Scientist: The target is a DUF2470 domain-containing protein from Cyanophyceae.

Target sequence: MSEPITTTISDRICKHMNEDHSEAIVLYAKVFGNTPEAETAQMINIDPEGMNLSVQIKGETIPIRVTFDHPLKDAEDAHHTLIDMVKQARKS

Starting nanobody, numbered sequentially: QVQLVETGGGLVQAGGSLRLSCATSGFDFLTLLTGWYRQAPGKERELVASIRSKGSTNYADSVKGRFTISRDNAKNTISLEMNSLKPDDTAVYYCNIEHAFVPGKQNWGQGTQVTVSS

The predicted pose of the binder on its target:
Amino acid sequence: MSEPITTTISDRICKHMNEDHSEAIVLYAKVFGNTPEAETAQMINIDPEGMNLSVQIKGETIPIRVTFDHPLKDAEDAHHTLIDMVKQARKS
Amino acid sequence: QVQLVETGGGLVQAGGSLRLSCATSGFDFLTLLTGWYRQAPGKERELVASIRSKGSTNYADSVKGRFTISRDNAKNTISLEMNSLKPDDTAVYYCNIEHAFVPGKQNWGQGTQVTVSS
Repeated sequence: MSEPITTTISDRICKHMNEDHSEAIVLYAKVFGNTPEAETAQMINIDPEGMNLSVQIKGETIPIRVTFDHPLKDAEDAHHTLIDMVKQARKS
Repeated sequence: QVQLVETGGGLVQAGGSLRLSCATSGFDFLTLLTGWYRQAPGKERELVASIRSKGSTNYADSVKGRFTISRDNAKNTISLEMNSLKPDDTAVYYCNIEHAFVPGKQNWGQGTQVTVSS
């Protein structure tokens, strides 16, 4: 039984991704956010339609919105979707 | 959906060693926390050791210095090396994964018996 993507779940997802998987966030920005010059990135929030990233390029920070190819049903869908996106980005 | 299979349990004399292994189809590099728990007859299940996706570990005081947890994200395995075993370590040992995105969601194996004779 998975949780809908509330603000609390969004914060939980972002905390984990920022702490343990920052390189994946850079990949999301580069490949799905069309920002190939991204150097570092943070996940600010996530909702069923996409995620908002804070991306650093040569010392400047820009906001990047990445949309998903489907509305996320719940936190489990977010988990699987983010894994699939990393796999897809690495095969680019 | 997620399956965890423990191996490596058995009967061993005090002072001996065992290595437990857990194969899983359900954890990946995004899984937050993996670990080993144990439950002796008539007692509550207790944490033995856990390891985060980035490698930091946590051990129960009763096993520090004797047990070592490791995690191989590429092979989807979690291992527990148990040295200097004591009769008090006798229990069923369970592999566990904790999902980062879903609060409180965990998956458990069926357990493997470790028996330490005096």

Colleague: All structures and effects here are computed, with the binding interface assessed in predicted models rather than measured.

Scientist: Tell me whether putting arginine in place of the binder's Lys54 and histidine in place of its Phe101 affects binding.

Colleague: It seems to: predicted binding weakens. Lys54 rests against the target's Asp20, while Phe101, in CDR3, nestles among the target's Ile13, Met17, Ala75, Ala78, His79 and Leu82. Polar histidine may suit that largely greasy pocket less well, but the mutant has no reliable pose and neither mutation is isolated.

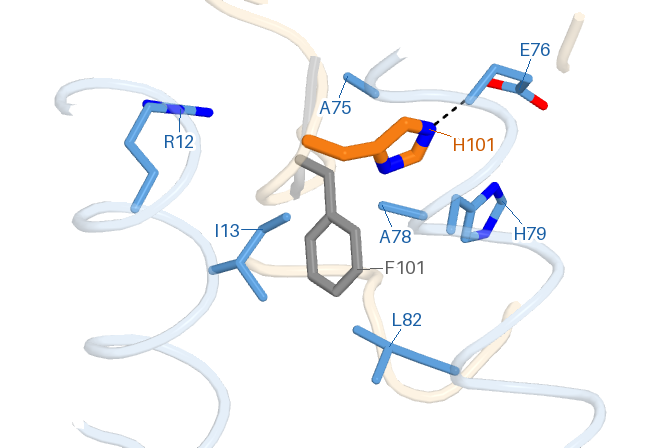
Histidine in place of Phe101 near target Ile13, His79 and Leu82, with the old side chain gray, the new one orange and target residues blue. Throughout, dashed lines are the polar contacts of just the one model drawn; the text goes by what most predictions agree on, which may be fewer bonds.

Scientist: Tyrosine in place of Phe29 and aspartate in place of Leu30, both in CDR1: keep or toss?

Colleague: Toss; predicted binding worsens sharply. Phe29 lies against the target's His21 and Val86, and Leu30 against its Met17, His79 and Ile83. Burying a charge there is probably costly, though without a dependable model I can't separate that from the tyrosine's effect.

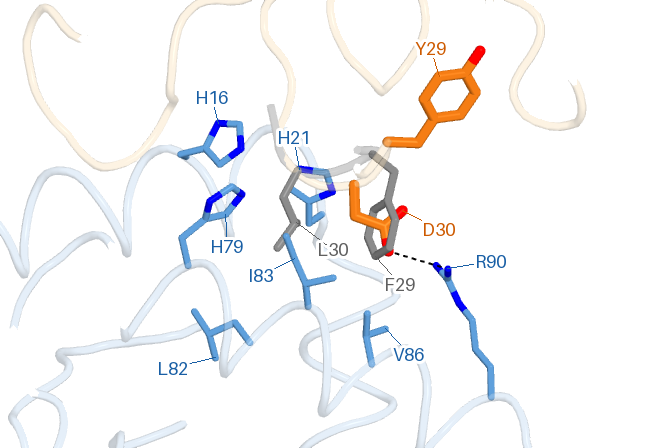
Tyrosine and aspartate in place of Phe29 and Leu30, near target His21, Ile83 and Val86.

Scientist: Does a mutant with glutamate in place of Leu32 and histidine in place of Lys105 retain less affinity than the current lead?

Colleague: Yes, it is predicted to retain less. Leu32 leans on the target's His16, and Lys105 forms a salt bridge with its Glu76. Either loss could matter, and the mutant's placement is too uncertain to tell.

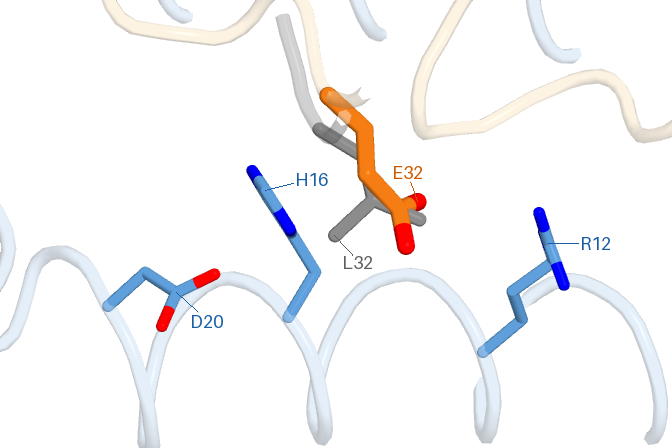
Glutamate in place of Leu32, near target Arg12, His16 and Asp20.

Scientist: Is arginine in place of Ala100 likely to make the binder stickier?

Colleague: No, it is expected to be far less sticky. This CDR3 alanine sits against the target's His16, its backbone hydrogen-bonded to the target's Arg12. No convincing pose emerges, but I suspect a long side chain cannot fit where the loop approaches so closely.

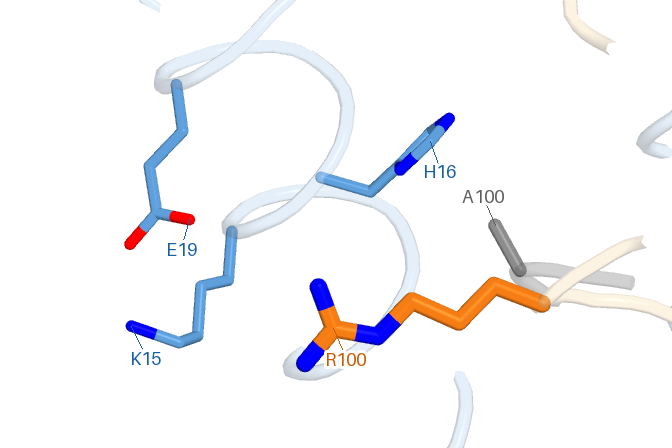
Arginine in place of Ala100, near target Lys15, His16 and Glu19.

Scientist: How would you classify binding with leucine in place of Phe101?

Colleague: Greatly decreased, by prediction, with no trustworthy pose. Leucine is hydrophobic too, so greasiness alone seems insufficient. The pocket between the target's Ile13, Met17 and Leu82 probably needs the breadth of a flat ring.

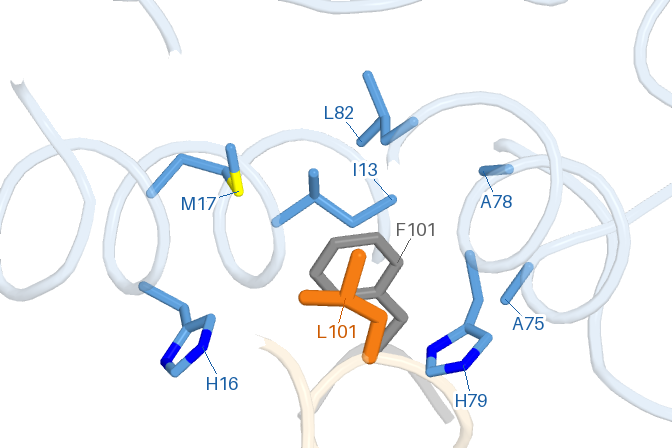
Leucine in place of Phe101, near target Ile13, Met17 and Leu82.

Scientist: Tell me whether threonine in place of Lys105 affects binding.

Colleague: It seems to: modelled binding weakens. Short, neutral threonine cannot reproduce the salt bridge to the target's Glu76. The new pose is uncertain, but losing that bridge could explain both this result and the earlier one involving histidine.

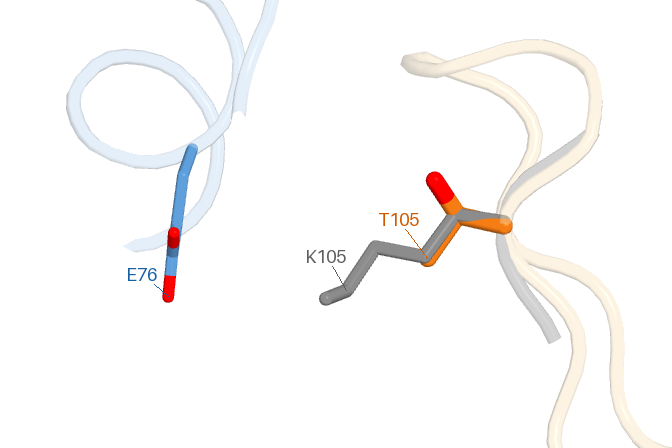
Threonine in place of Lys105, near target Glu76.

Scientist: Serine in place of His99 and lysine in place of Ala100: keep or toss?

Colleague: Toss; computed binding is much worse, and the binder finds no clear position. His99 only grazes the target's Arg12, whereas Ala100 lies snugly against its His16. Lysine may crowd that spot as arginine seems to, though the serine could contribute.

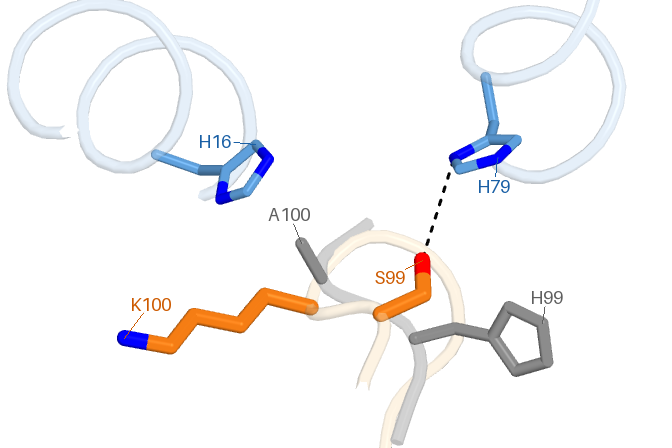
Serine and lysine in place of His99 and Ala100, near target His16 and His79.

Scientist: Does glutamate in place of Ala100 leave less affinity than the current lead has?

Colleague: Yes, far less is predicted, again without a settled pose. A negative charge might seem a good partner for the target's Arg12, yet both charges fare badly here. That suggests limited room beside the target's His16, or a poor setting for any charge.

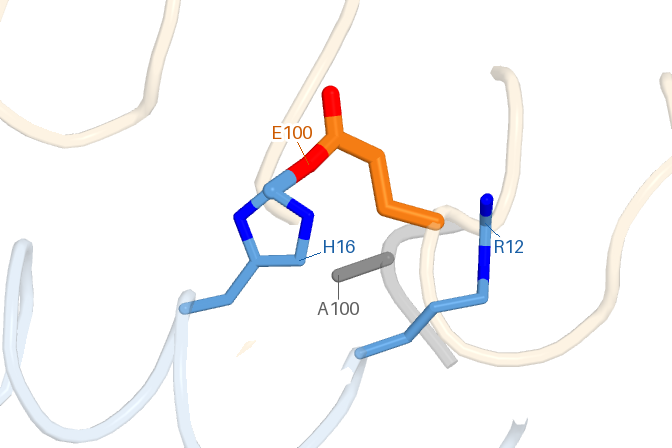
Glutamate in place of Ala100, near target Arg12 and His16.

Scientist: Is tryptophan in place of Phe29 likely to make the binder stickier?

Colleague: Yes, much stickier in the predictions, and this mutant becomes the current lead. Tryptophan keeps the packing against the target's His21 and Val86 and also reaches its Ala24 and Ile83. The backbone hydrogen bond to that histidine disappears, but covering more nonpolar surface apparently outweighs it.

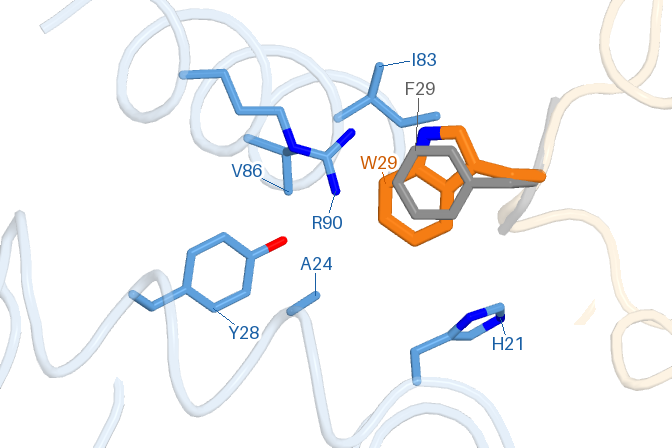
Tryptophan in place of Phe29, near target His21, Ala24, Ile83 and Val86.

Scientist: Classify the effect on binding of tyrosine in place of Val102 together with aspartate in place of Pro103.

Colleague: Increased, as modelled, so both join Trp29 in the current lead. Valine merely brushes the target, while tyrosine settles against the target's Ser2, Ala75, Glu76 and His79. The binder's His99 now meets that histidine too. Aspartate makes no lasting contact, giving up proline's packing on the target's Ile9 and Arg12. The Ala100 backbone bond and Lys105 salt bridge also go, so neither appears indispensable. The new packing may compensate, but the two mutations share the credit.

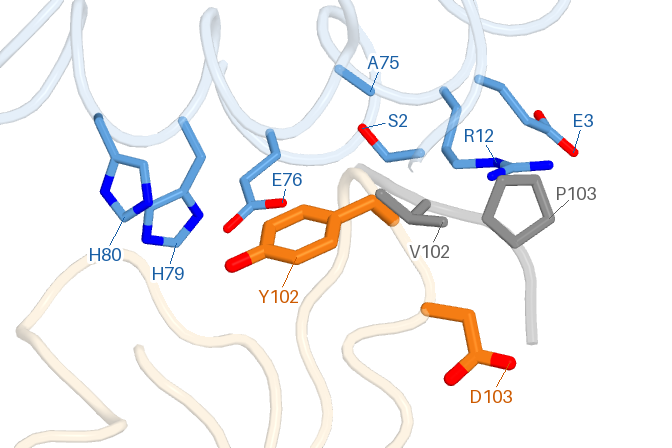
Tyrosine and aspartate in place of Val102 and Pro103, near target Ser2, Arg12, Glu76 and His79.

Scientist: Tell me whether asparagine in place of Ser53 affects binding.

Colleague: It seems to: predicted binding weakens greatly. This CDR2 serine hydrogen-bonds to the target's Asp20. Asparagine loses that bond and only skims the target's His21. Being polar is apparently not enough; the short hydroxyl probably has the necessary geometry.

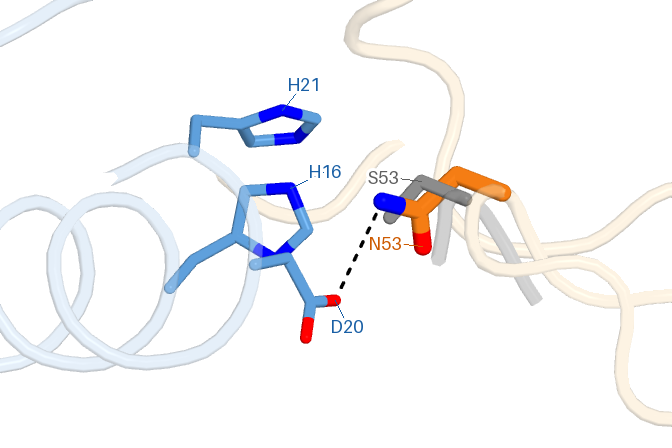
Asparagine in place of Ser53, near target Asp20 and His21.

Scientist: Phenylalanine in place of Leu30 and isoleucine in place of Tyr102: keep or toss?

Colleague: Toss; expected binding falls steeply, with no credible pose. In the current lead, Leu30 fits among the target's Met17, His21, His79 and Ile83, and its backbone bonds to the target's His16. A ring might overfill that space, while isoleucine would cover less than Tyr102 does. Either could be responsible.

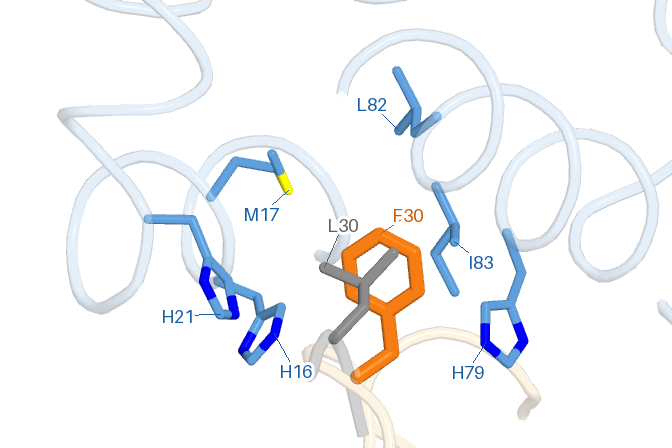
Phenylalanine in place of Leu30, near target Met17, His21, His79 and Ile83.

Scientist: Does the mutant with aspartate in place of Tyr102 retain less affinity than the current lead?

Colleague: Yes, much less by prediction. Aspartate hydrogen-bonds to the target's Ser2, and through its backbone to the target's Arg12, but the ring's packing is gone. Like charges also draw close: binder Arg52 to target Lys15, and binder Asp103 to target Glu3. The new bonds seem a poor trade for tyrosine's broad contact.

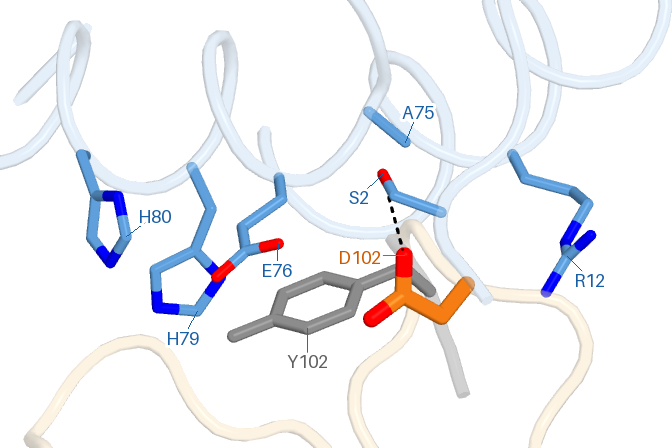
Aspartate in place of Tyr102, near target Ser2, Arg12, Glu76 and His79.

Scientist: Are asparagine in place of Asp28 and glycine in place of Arg52 likely to make the binder stickier?

Colleague: No, likely far less sticky, and the modelled placement is doubtful. Asp28, in CDR1, hydrogen-bonds to the target's His79 and touches its Ile83. Arg52, in CDR2, makes salt bridges with the target's Glu19 and Asp20. Glycine cannot make those bridges, but asparagine's share of the loss is unknown.

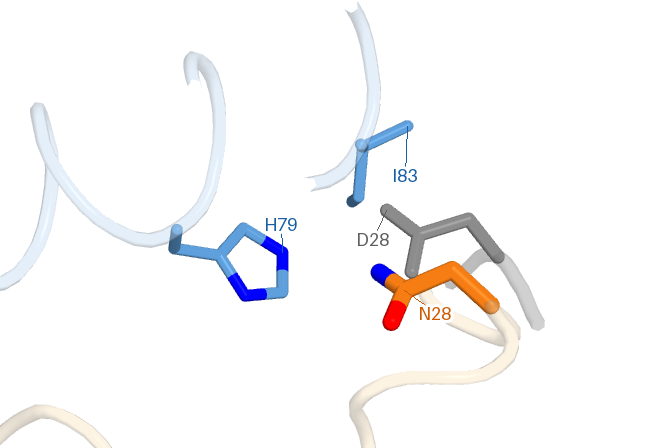
Asparagine in place of Asp28, near target His79 and Ile83.

Scientist: How would you classify binding with glutamate in place of Asp28?

Colleague: Strongly decreased, according to the predictions. The charge is the same, so the extra length may misplace the carboxylate that bonds to the target's His79. With no firm pose, that remains an inference.

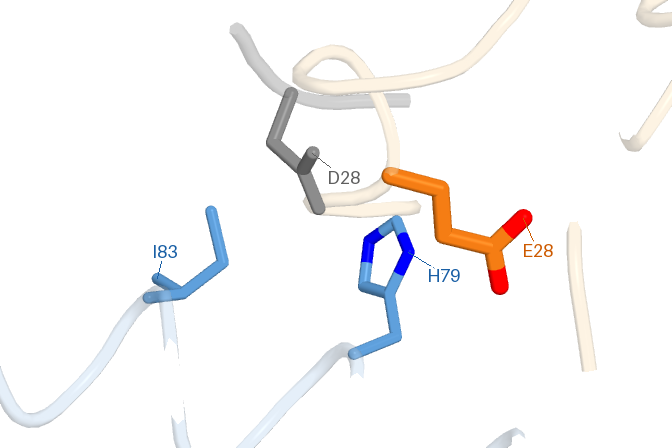
Glutamate in place of Asp28, with the mutant laid onto the earlier design's pose near target His79 and Ile83.

Scientist: Tell me whether glycine in place of Ser53 affects binding.

Colleague: It seems to: computed binding weakens, though less than with asparagine. Glycine loses the hydrogen bond to the target's Asp20 and holds no stable contact. Perhaps removing the hydroxyl costs less than also having to accommodate a larger group.

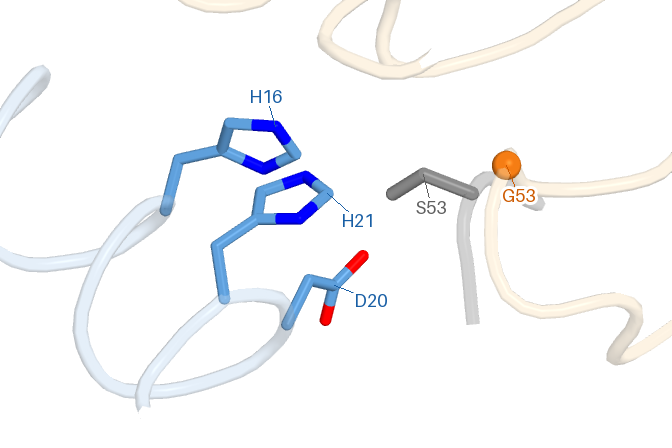
Glycine in place of Ser53, near target His16, Asp20 and His21.

Scientist: Valine in place of Phe101: keep or toss?

Colleague: Toss; predicted binding drops heavily, and no reliable complex emerges. In the current lead, the ring touches the target's Ile13, His16, Met17, Ala78, His79 and Leu82. Valine, smaller even than leucine, presumably leaves much of that pocket empty.

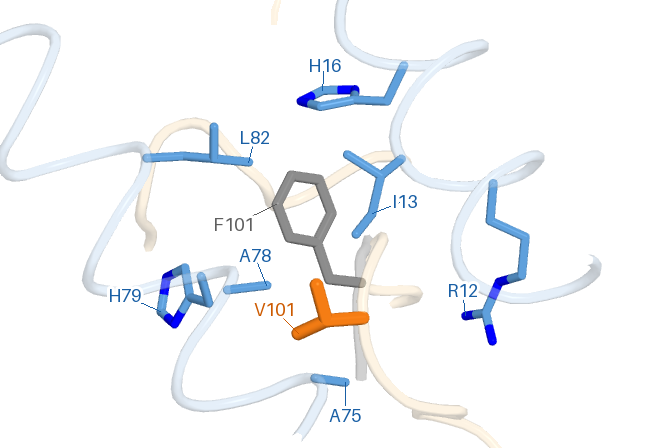
Valine in place of Phe101, near target Ile13, Ala78, His79 and Leu82.

Scientist: Does arginine in place of Leu30 leave less affinity than the current lead has?

Colleague: Yes, far less is expected, with the pose unresolved. Arginine brings length and charge to leucine's place beside the target's Met17 and Ile83. Together with the paired mutants carrying aspartate or phenylalanine here, this suggests a preference for a medium-sized, nonpolar side chain.

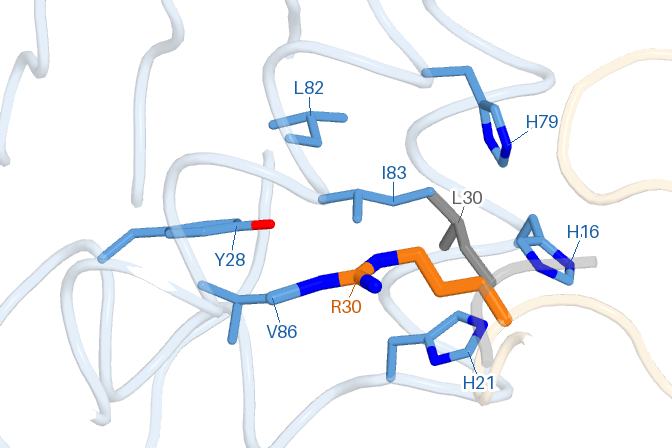
Arginine in place of Leu30, near target His21, His79 and Ile83.

Scientist: Is lysine in place of Ser53 likely to make the binder stickier?

Colleague: No, it is predicted to be much less sticky. Despite its opposite charge, lysine makes no persistent contact with the target's Asp20 or anything else on the target. CDR1 also seems to shift: Trp29 gains the target's Met17, while Leu30 loses that residue, the target's His21 and its backbone bond to the target's His16. A bulky residue here may disturb the neighboring loop's fit.

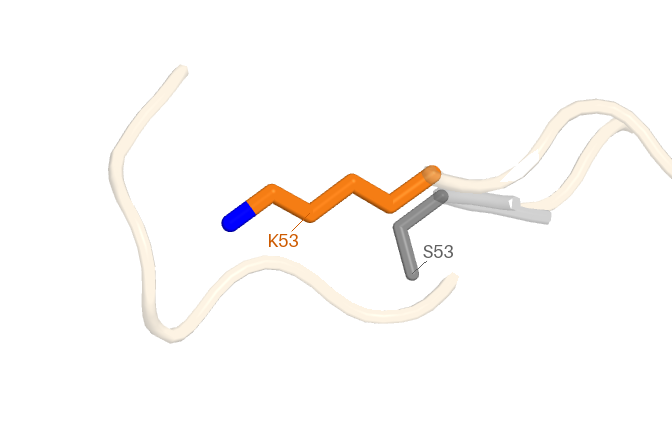
Lysine in place of Ser53, with the old binder laid onto the new pose and no target residue close enough to be drawn.

Scientist: Which design comes out best overall?

Colleague: The one carrying Trp29, Tyr102 and Asp103. Its predicted binding is far better than the starting nanobody's, and its interface is modelled with confidence.

Its sequence is: QVQLVETGGGLVQAGGSLRLSCATSGFDWLTLLTGWYRQAPGKERELVASIRSKGSTNYADSVKGRFTISRDNAKNTISLEMNSLKPDDTAVYYCNIEHAFYDGKQNWGQGTQVTVSS

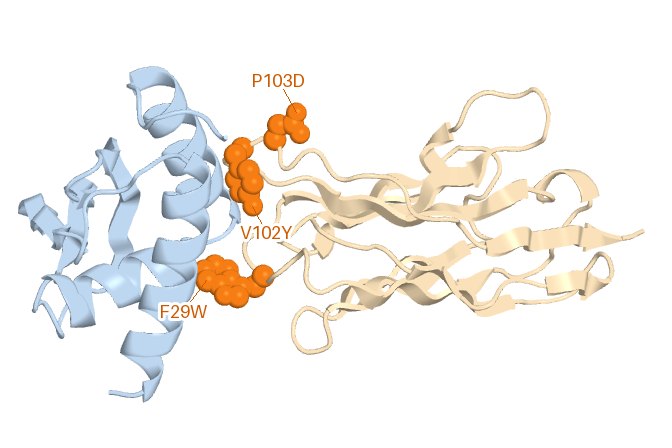
The whole final complex, with the target pale blue, the binder pale orange and side chains that differ from the start as orange spheres.

Scientist: So what does this target want from a binder?

Colleague: The predictions favor well-fitted rings on its mostly helical face: binder Trp29 over target His21, Ala24, Ile83 and Val86, binder Phe101 in the pocket lined by target Ile13, Met17 and Leu82, and binder Tyr102 against target Ala75, Glu76 and His79. They also favor the binder's compact, nonpolar Leu30 beside target Met17, and its small Ala100 against target His16.

Polar contacts appear to need precise reach, with binder Asp28 bonding to target His79 and binder Ser53 to target Asp20. The binder's Arg52 bridges target Glu19 and Asp20, though it is never changed alone.

The models argue against shrinking those rings, putting charges at binder positions 30, 100 or 102, and lengthening the short polar side chains, even when the swap looks conservative or offers a complementary charge.